Minibinder variants against a bacterial DUF3037 domain-containing protein

The binder covers a surface of the bacterial DUF3037 domain-containing protein made of helices, neighbouring loops and a short stretch of strand. Aliphatic side chains, a histidine and a tryptophan lie there among arginines and small polar residues.

Target sequence: MCLAPPTASYSYAIIRLVPCVTRGEFVNVGVILFARTSGFLETRIEVDRDRVRALAPDLDLDLVERHLRNLQAISAGAPDAGPVATLPPSERFHWLTAPRSTVIQPSPVHVGLTDDPAAALEHLMDVYVRRRRCVAPGAGADVR

Starting minibinder, 91 residues: GREERIRRAIKMTVDYAKKVLGRIPTKKEVKQILDKALIPEDAKKELFKVIDASDTSEEALENMLDASFRKNGGDSSLFFYMAIQEVKRAQ

Backbone model:
């Protein structure tokens, strides 16, 4: 009865902002994570506006951030986020992570194991989105 | 396959535009939707030409979406849903 939560697989992708698709430069701006057994699906977004403006001074950041918030709403299944938001979580994850050549793009999908998908997502945000330098991992290396 | 997925994405997007705007969008509104969809600028130039070359506004929307989904991926329809909401909000 008092079993620890099981370790289960999850899938994730990094959300990239790619202002000029043909040049291929990008900034990481979020992570989407799906854990099928728990039904966990969430996208977290953090945009460093100064970094994005340095890369793409003419980009309409207000519009970009509204699009990014809509991806979060789709992940959450919010009824007013359009027709994809009404689909089951696995199908929403597929739509959100499908390869595309638009200004907002996903990375390839990667897999991991966790007993706490929300903590795994927060860790990925720290490593891939919030860190400005490649430094040694912090004490919270809990993907094991 | 790919052709069927693109046709489905077009139908979903056209239906959503009609629902949100209450009618078939005009060519001007189709251009506004494209402008808000975060499509790469070089692709937008080609797509504006597709809109201009279409006979009716409904054909303009369909032809623009078809050309866009073939170039940028059918799953890029997510950005057109938000673009449609942006056009509605501005009215």
């Amino acid at each position: 009865m008092c079993l620890a939560p099981p370790t289960a697989s999850y899938s994730y992708a990094i959300i990239r902002l790619v202002p000029c698709v043909t040049r291929g430069e990008f900034v990481n701006v979020g992570v989407i994570l799906f854990a099928r057994t728990s039904g966990f699906l969430e996208t977290r977004i953090e945009v460093d506006r100064d970094r994005v403006r340095a890369l793409a001074p003419d980009l309409d950041l207000d519009l970009v951030e509204r699009h990014l918030r809509n991806l979060q709403a789709i992940s959450a299944g919010a009824p007013d986020a359009g027709p994809v938001a009404t689909l089951p979580p696995s199908e929403r994850f597929h739509w959100l992570t499908a390869p595309r050549s638009t200004v907002i793009q996903p990375s390839p999908v990667h897999v991991g194991l966790t007993d706490d998908p929300a903590a795994a997502l927060e860790h990925l945000m720290d490593v891939y989105v919030r860190r400005r330098r490649c430094v040694a991992p912090g004490a919270g290396a809990d993907v094991r | 396959g790919r052709e069927e997925r693109i046709r489905r994405a077009i139908k979903m997007t056209v239906d959503y535009a009609k629902k949100v705007l209450g009618r078939i969008p005009t060519k001007k509104e189709v251009k506004q939707i494209l402008d808000k969809a975060l499509i790469p600028e070089d692709a937008k130039k080609e797509l504006f030409k597709v809109i201009d070359a279409s006979d009716t506004s409904e054909e303009a929307l369909e032809n623009m979406l078809d050309a866009s989904f073939r170039k940028n991926g059918g799953d890029s329809s997510l950005f057109f849903y938000m673009a449609i909401q942006e056009v509605k909000r501005a009215q």

All structures and outcomes here are a model's predictions, and none was measured in a laboratory. Each trial makes an edit to the reference, which is the best binder so far and initially the starting design.

Trial 1 makes S77L in binder helix 5, where the serine only grazes target W95. The variant is far inferior by the score. Leucine rests against W95, but the backbone hydrogen bond between binder K36 and target H67 is lost, so the added bulk may shift how the binder sits.

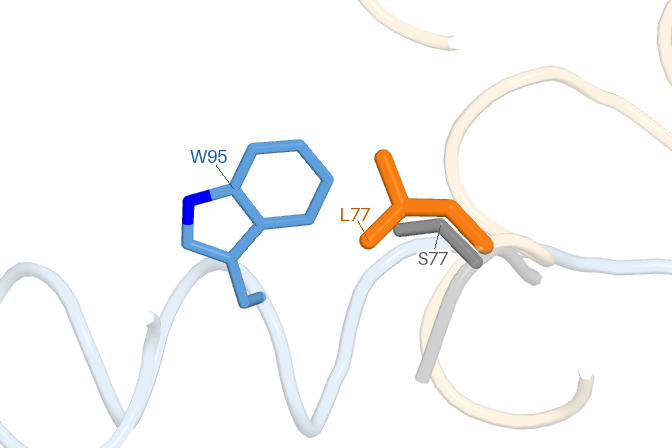
S77L beside target W95, with the old side chain gray, the new one orange and target residues blue. Dashes in these pictures mark polar contacts in a single prediction; the description keeps to bonds found in a majority of the models.

Trial 2, L38F, changes a binder loop leucine that nestles among target L63, V64, H67, V103 and I104 and forms a backbone hydrogen bond with V103. By the score, it is far inferior to the reference. Phenylalanine keeps those partners, while hydrogen bonds to target H67 and D80 disappear elsewhere. The ring is probably too large to fit without displacing its surroundings.

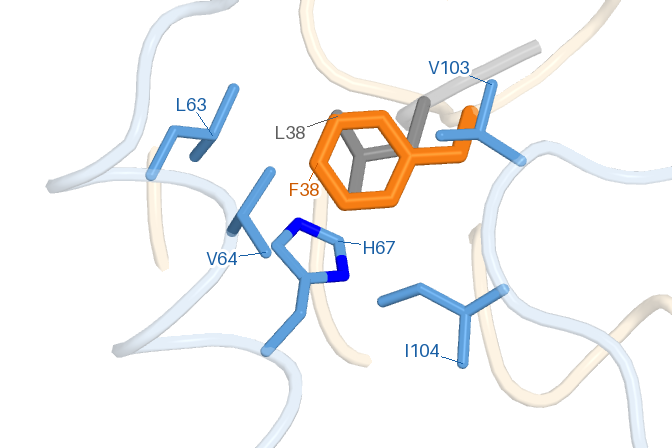
L38F among target L63, V64, H67, V103 and I104.

Trial 3 is L78F, at a helix 5 leucine touching target V84, W95 and L96. The score is about level, and the reference stays. The ring keeps L96 and trades the others for target I74 and R100, an exchange that seems to balance out.

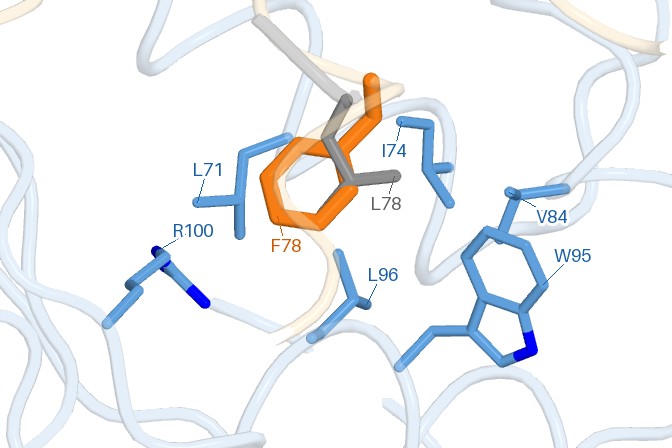
L78F with target I74, V84, W95, L96 and R100.

In trial 4, D75A removes a helix 5 carboxylate lying against target W95 and A98. This design is far superior by the score and becomes the reference. Alanine touches target R100, and in helix 1, binder M12 reaches target W95 while binder Y16 hydrogen-bonds to the backbone of target D80. A small neutral residue plausibly lets the binder settle closer and avoids the cost of burying an unpaired charge.

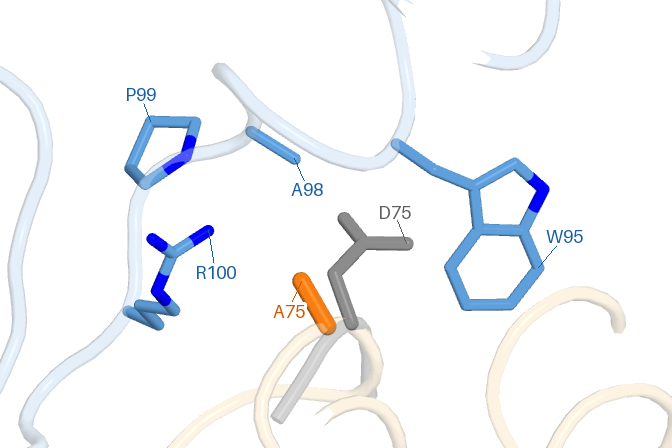
D75A near target W95, A98, P99 and R100.

Trial 5 adds G74V next door, where glycine makes only glancing contact with target W95. The result is superior by the score, so the reference now carries both G74V and D75A. Valine lies against W95, and binder L38 regains a backbone hydrogen bond to target V103 that lapsed with D75A. Covering the tryptophan with a nonpolar side chain is the likely benefit.

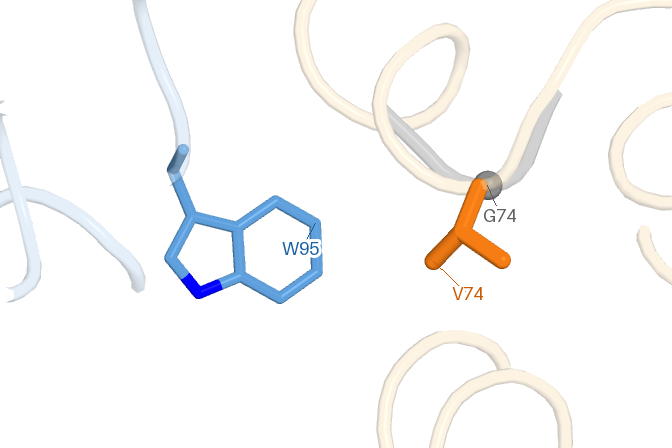
G74V beside target W95.

Trial 6 tries N72T in helix 4, where asparagine touches target S101 and shares a backbone hydrogen bond with it. The score hardly moves, and the edit is not kept. Threonine makes the same contacts, as might be expected of a bond between main chains.

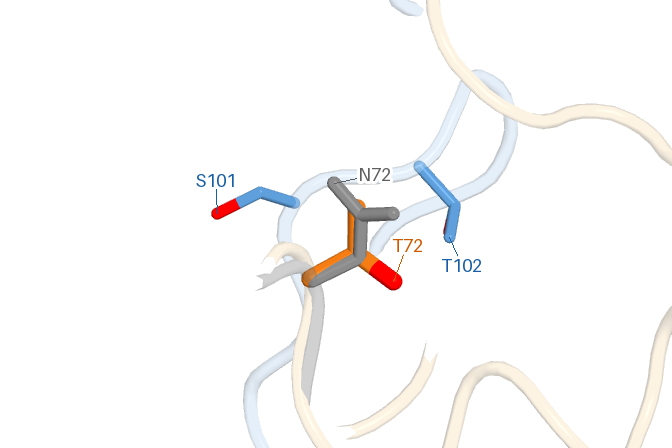
N72T with target S101 and T102.

In trial 7, R89L replaces a helix 5 arginine close to the like charge of target R66. The two designs score about alike, and arginine stays. Leucine finds no lasting partner on the target. Any repulsion it relieves is probably minor, perhaps because water screens the charges.

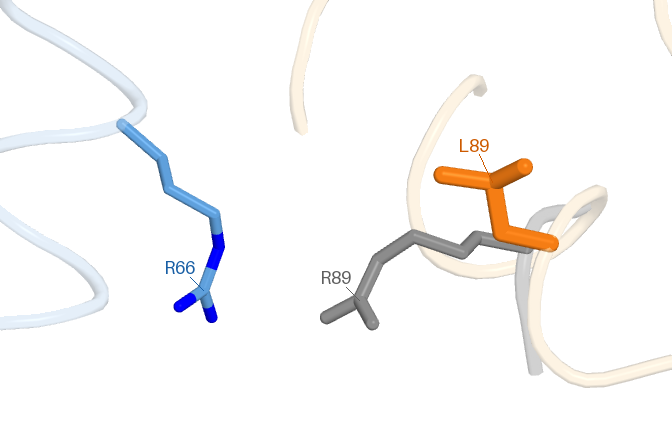
R89L near target R66.

Trial 8, F79Y, adds a hydroxyl to a helix 5 ring surrounded by target H67, L71, R100, T102 and I104. It is on a par with the reference and is set aside. Tyrosine keeps these neighbours and hydrogen-bonds to R100 and the I104 backbone. The bond from binder L38 to target V103 is lost, however, which may cancel the gain.

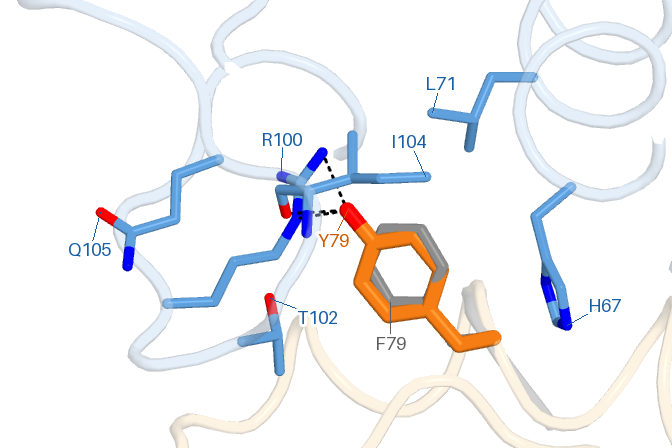
F79Y among target H67, L71, R100, T102 and I104.

Trial 9 makes V74I, enlarging the binder valine that covers target W95. The score shows no real difference, so valine remains. Isoleucine also lies on W95, suggesting that the extra carbon has little to add.

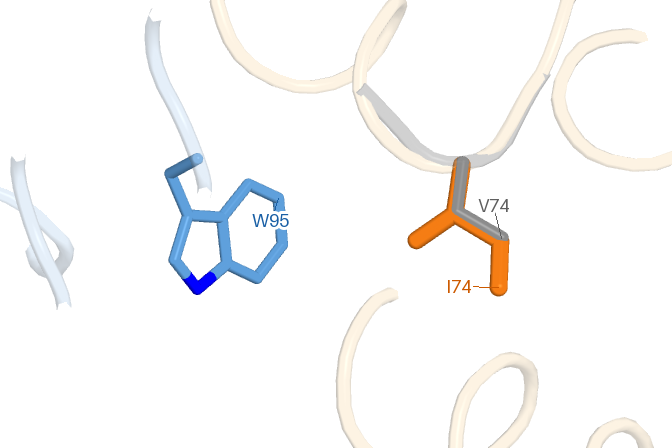
V74I beside target W95.

Trial 10 is P40Y, at a binder loop proline touching target V21 and S101. The outcome is roughly a tie, leaving the reference in place. Tyrosine extends to target T102 and V103 and hydrogen-bonds to Q105 and the backbones of V18 and T102. The contacts do not explain why this richer network brings no advantage.

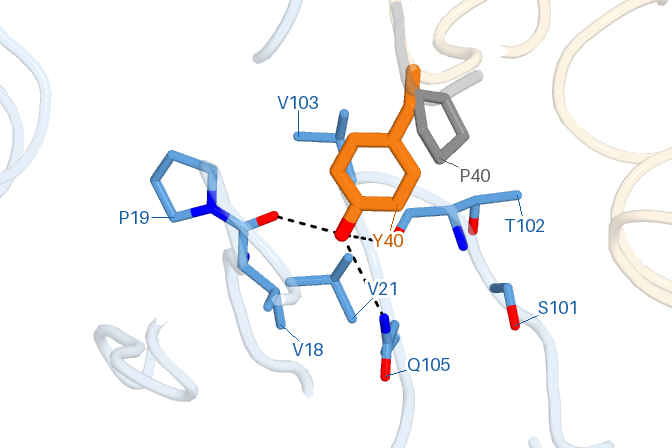
P40Y with target V18, V21, S101, T102, V103 and Q105.

In trial 11, F79L removes the binder's aromatic ring from among target H67, L71, R100, T102 and I104. The variant is comparable by the score and is not adopted. Leucine holds H67, T102 and I104 but loses the other two, so filling this site completely seems unnecessary.

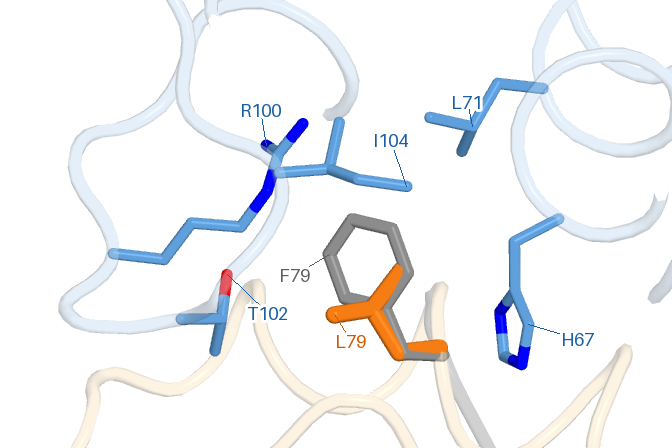
F79L among target H67, L71, R100, T102 and I104.

Trial 12 makes A75L, where the binder alanine now touches target A98 and R100. The edit proves inferior by the score. Leucine meets target H94, W95 and A98, while binder M12 comes away from target P83 and V84. Since aspartate also trails alanine here, size may matter as well as charge.

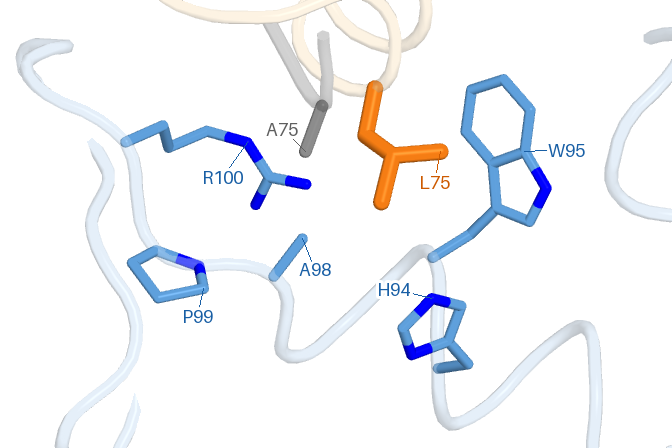
A75L near target H94, W95, A98 and R100.

Trial 13, F79D, puts an acid in place of the binder ring that contacts target H67, L71, R100, T102 and I104. The score stays about even, and phenylalanine is retained. Aspartate touches only T102. The contacts offer no explanation for so little cost, though the interface apparently does not depend on this side chain.

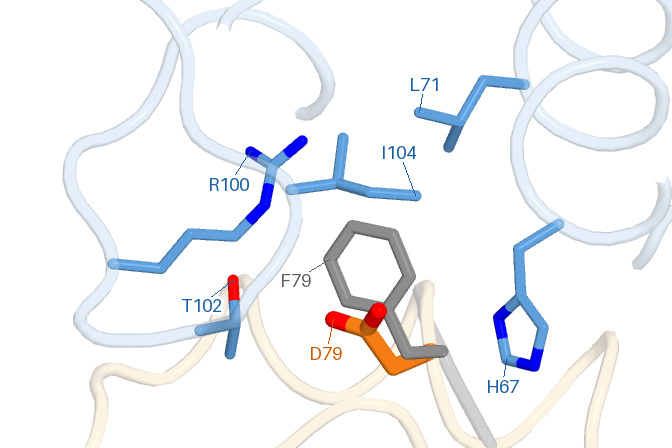
F79D with target H67, L71, R100, T102 and I104.

Trial 14 tests F79Q, swapping the same ring, with the same target neighbours, for a neutral amide. Neither design is clearly superior by the score, and the reference holds. Glutamine touches target H67 and T102 and hydrogen-bonds to T102 and the I104 backbone. The position appears to accept polar and nonpolar residues alike.

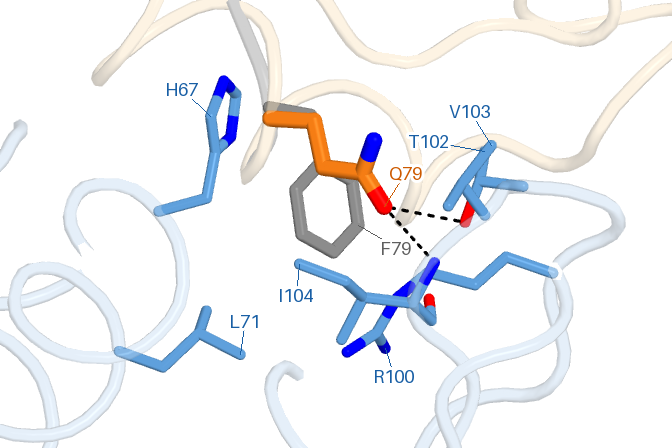
F79Q with target H67, L71, R100, T102, V103 and I104.

In trial 15, E86A trims a helix 5 glutamate that lies against target L63 and R66 and forms a salt bridge with the latter. The score is essentially unchanged, and the edit is dropped. Alanine has no persistent target contact, which suggests that the bridge contributes little, as is common for ion pairs exposed to water.

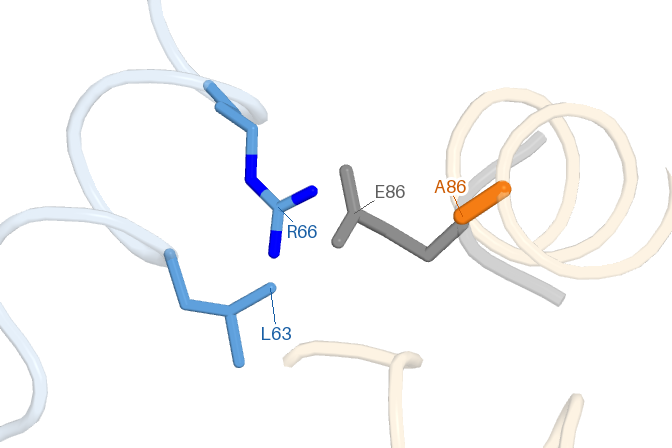
E86A near target L63 and R66.

Trial 16 makes K36R in helix 2, where lysine has a backbone hydrogen bond to target H67. It scores much like the reference, which stands. Arginine preserves both the charge and that bond, which presumably depends little on the side chain.

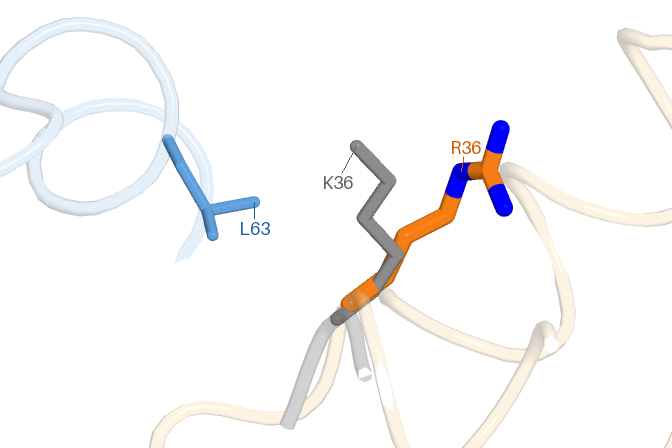
K36R beside target L63.

Trial 17 applies L78F to the current reference, whose leucine touches target L71, V84 and L96. By the score, the variant is far inferior. The ring contacts target L71, I74, W95, L96 and R100 but leaves V84, and binder M12 loses target P83 and V84. The same edit was neutral in trial 3, so the binder with V74 and A75 may sit in a way that leaves less room for a ring.

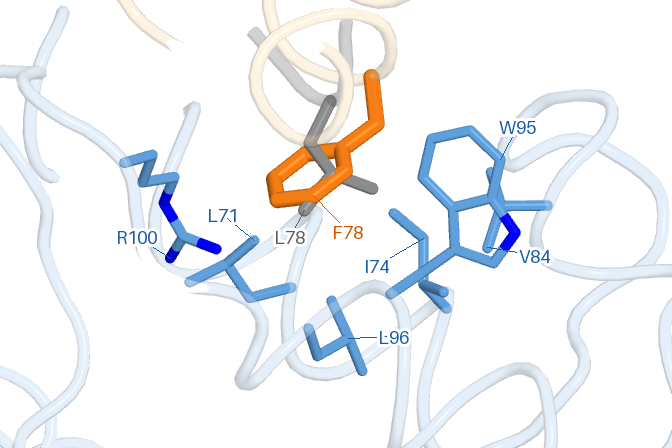
L78F among target L71, I74, V84, W95, L96 and R100.

Trial 18 is Q85R, at a helix 5 glutamine that hydrogen-bonds to target N70 and the backbone of target D80. Little separates the designs by the score, and glutamine stays. Arginine makes both bonds too, so either long hydrogen-bond donor seems to serve.

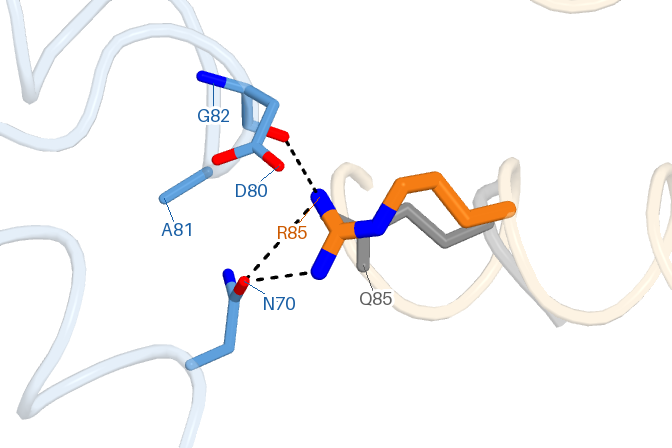
Q85R with target N70, D80, A81 and G82.

The best design overall is that of trial 5, carrying D75A and G74V. It is far superior to the start by the score, and its interface is predicted with confidence.

Final sequence: GREERIRRAIKMTVDYAKKVLGRIPTKKEVKQILDKALIPEDAKKELFKVIDASDTSEEALENMLDASFRKNGVASSLFFYMAIQEVKRAQ

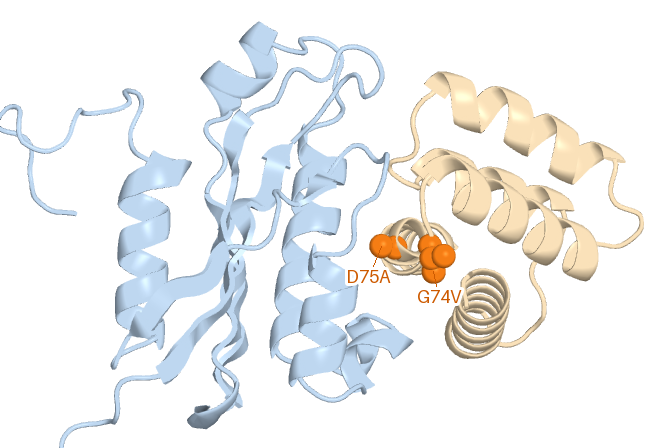
The final complex, with the target pale blue, the binder pale orange and the side chains from G74V and D75A as orange spheres.

Against this target, the predictions favor a binder whose helix 5 fits closely beside target W95 and the loop that follows it. That means a small neutral residue, alanine, at binder position 75, a branched nonpolar one such as valine or isoleucine at 74, and leucine at 78. They also favor leucine at binder position 38, tucked between the target's helix and strand. Binder M12, Y16 and Y81 cover the area around target P83, and binder M82 lies by target H67, but none of these was varied.

The predictions are permissive at binder position 79, despite its many neighbours, and indifferent to the substitutions tried at 36, 40, 72, 85, 86 and 89. Added hydrogen bonds at 40 and 79 bring no predicted benefit. What they disfavor is aspartate at 75 and extra bulk at particular sites: leucine at 75 or 77, phenylalanine at 38, and phenylalanine at 78 once binder V74 and A75 are in place.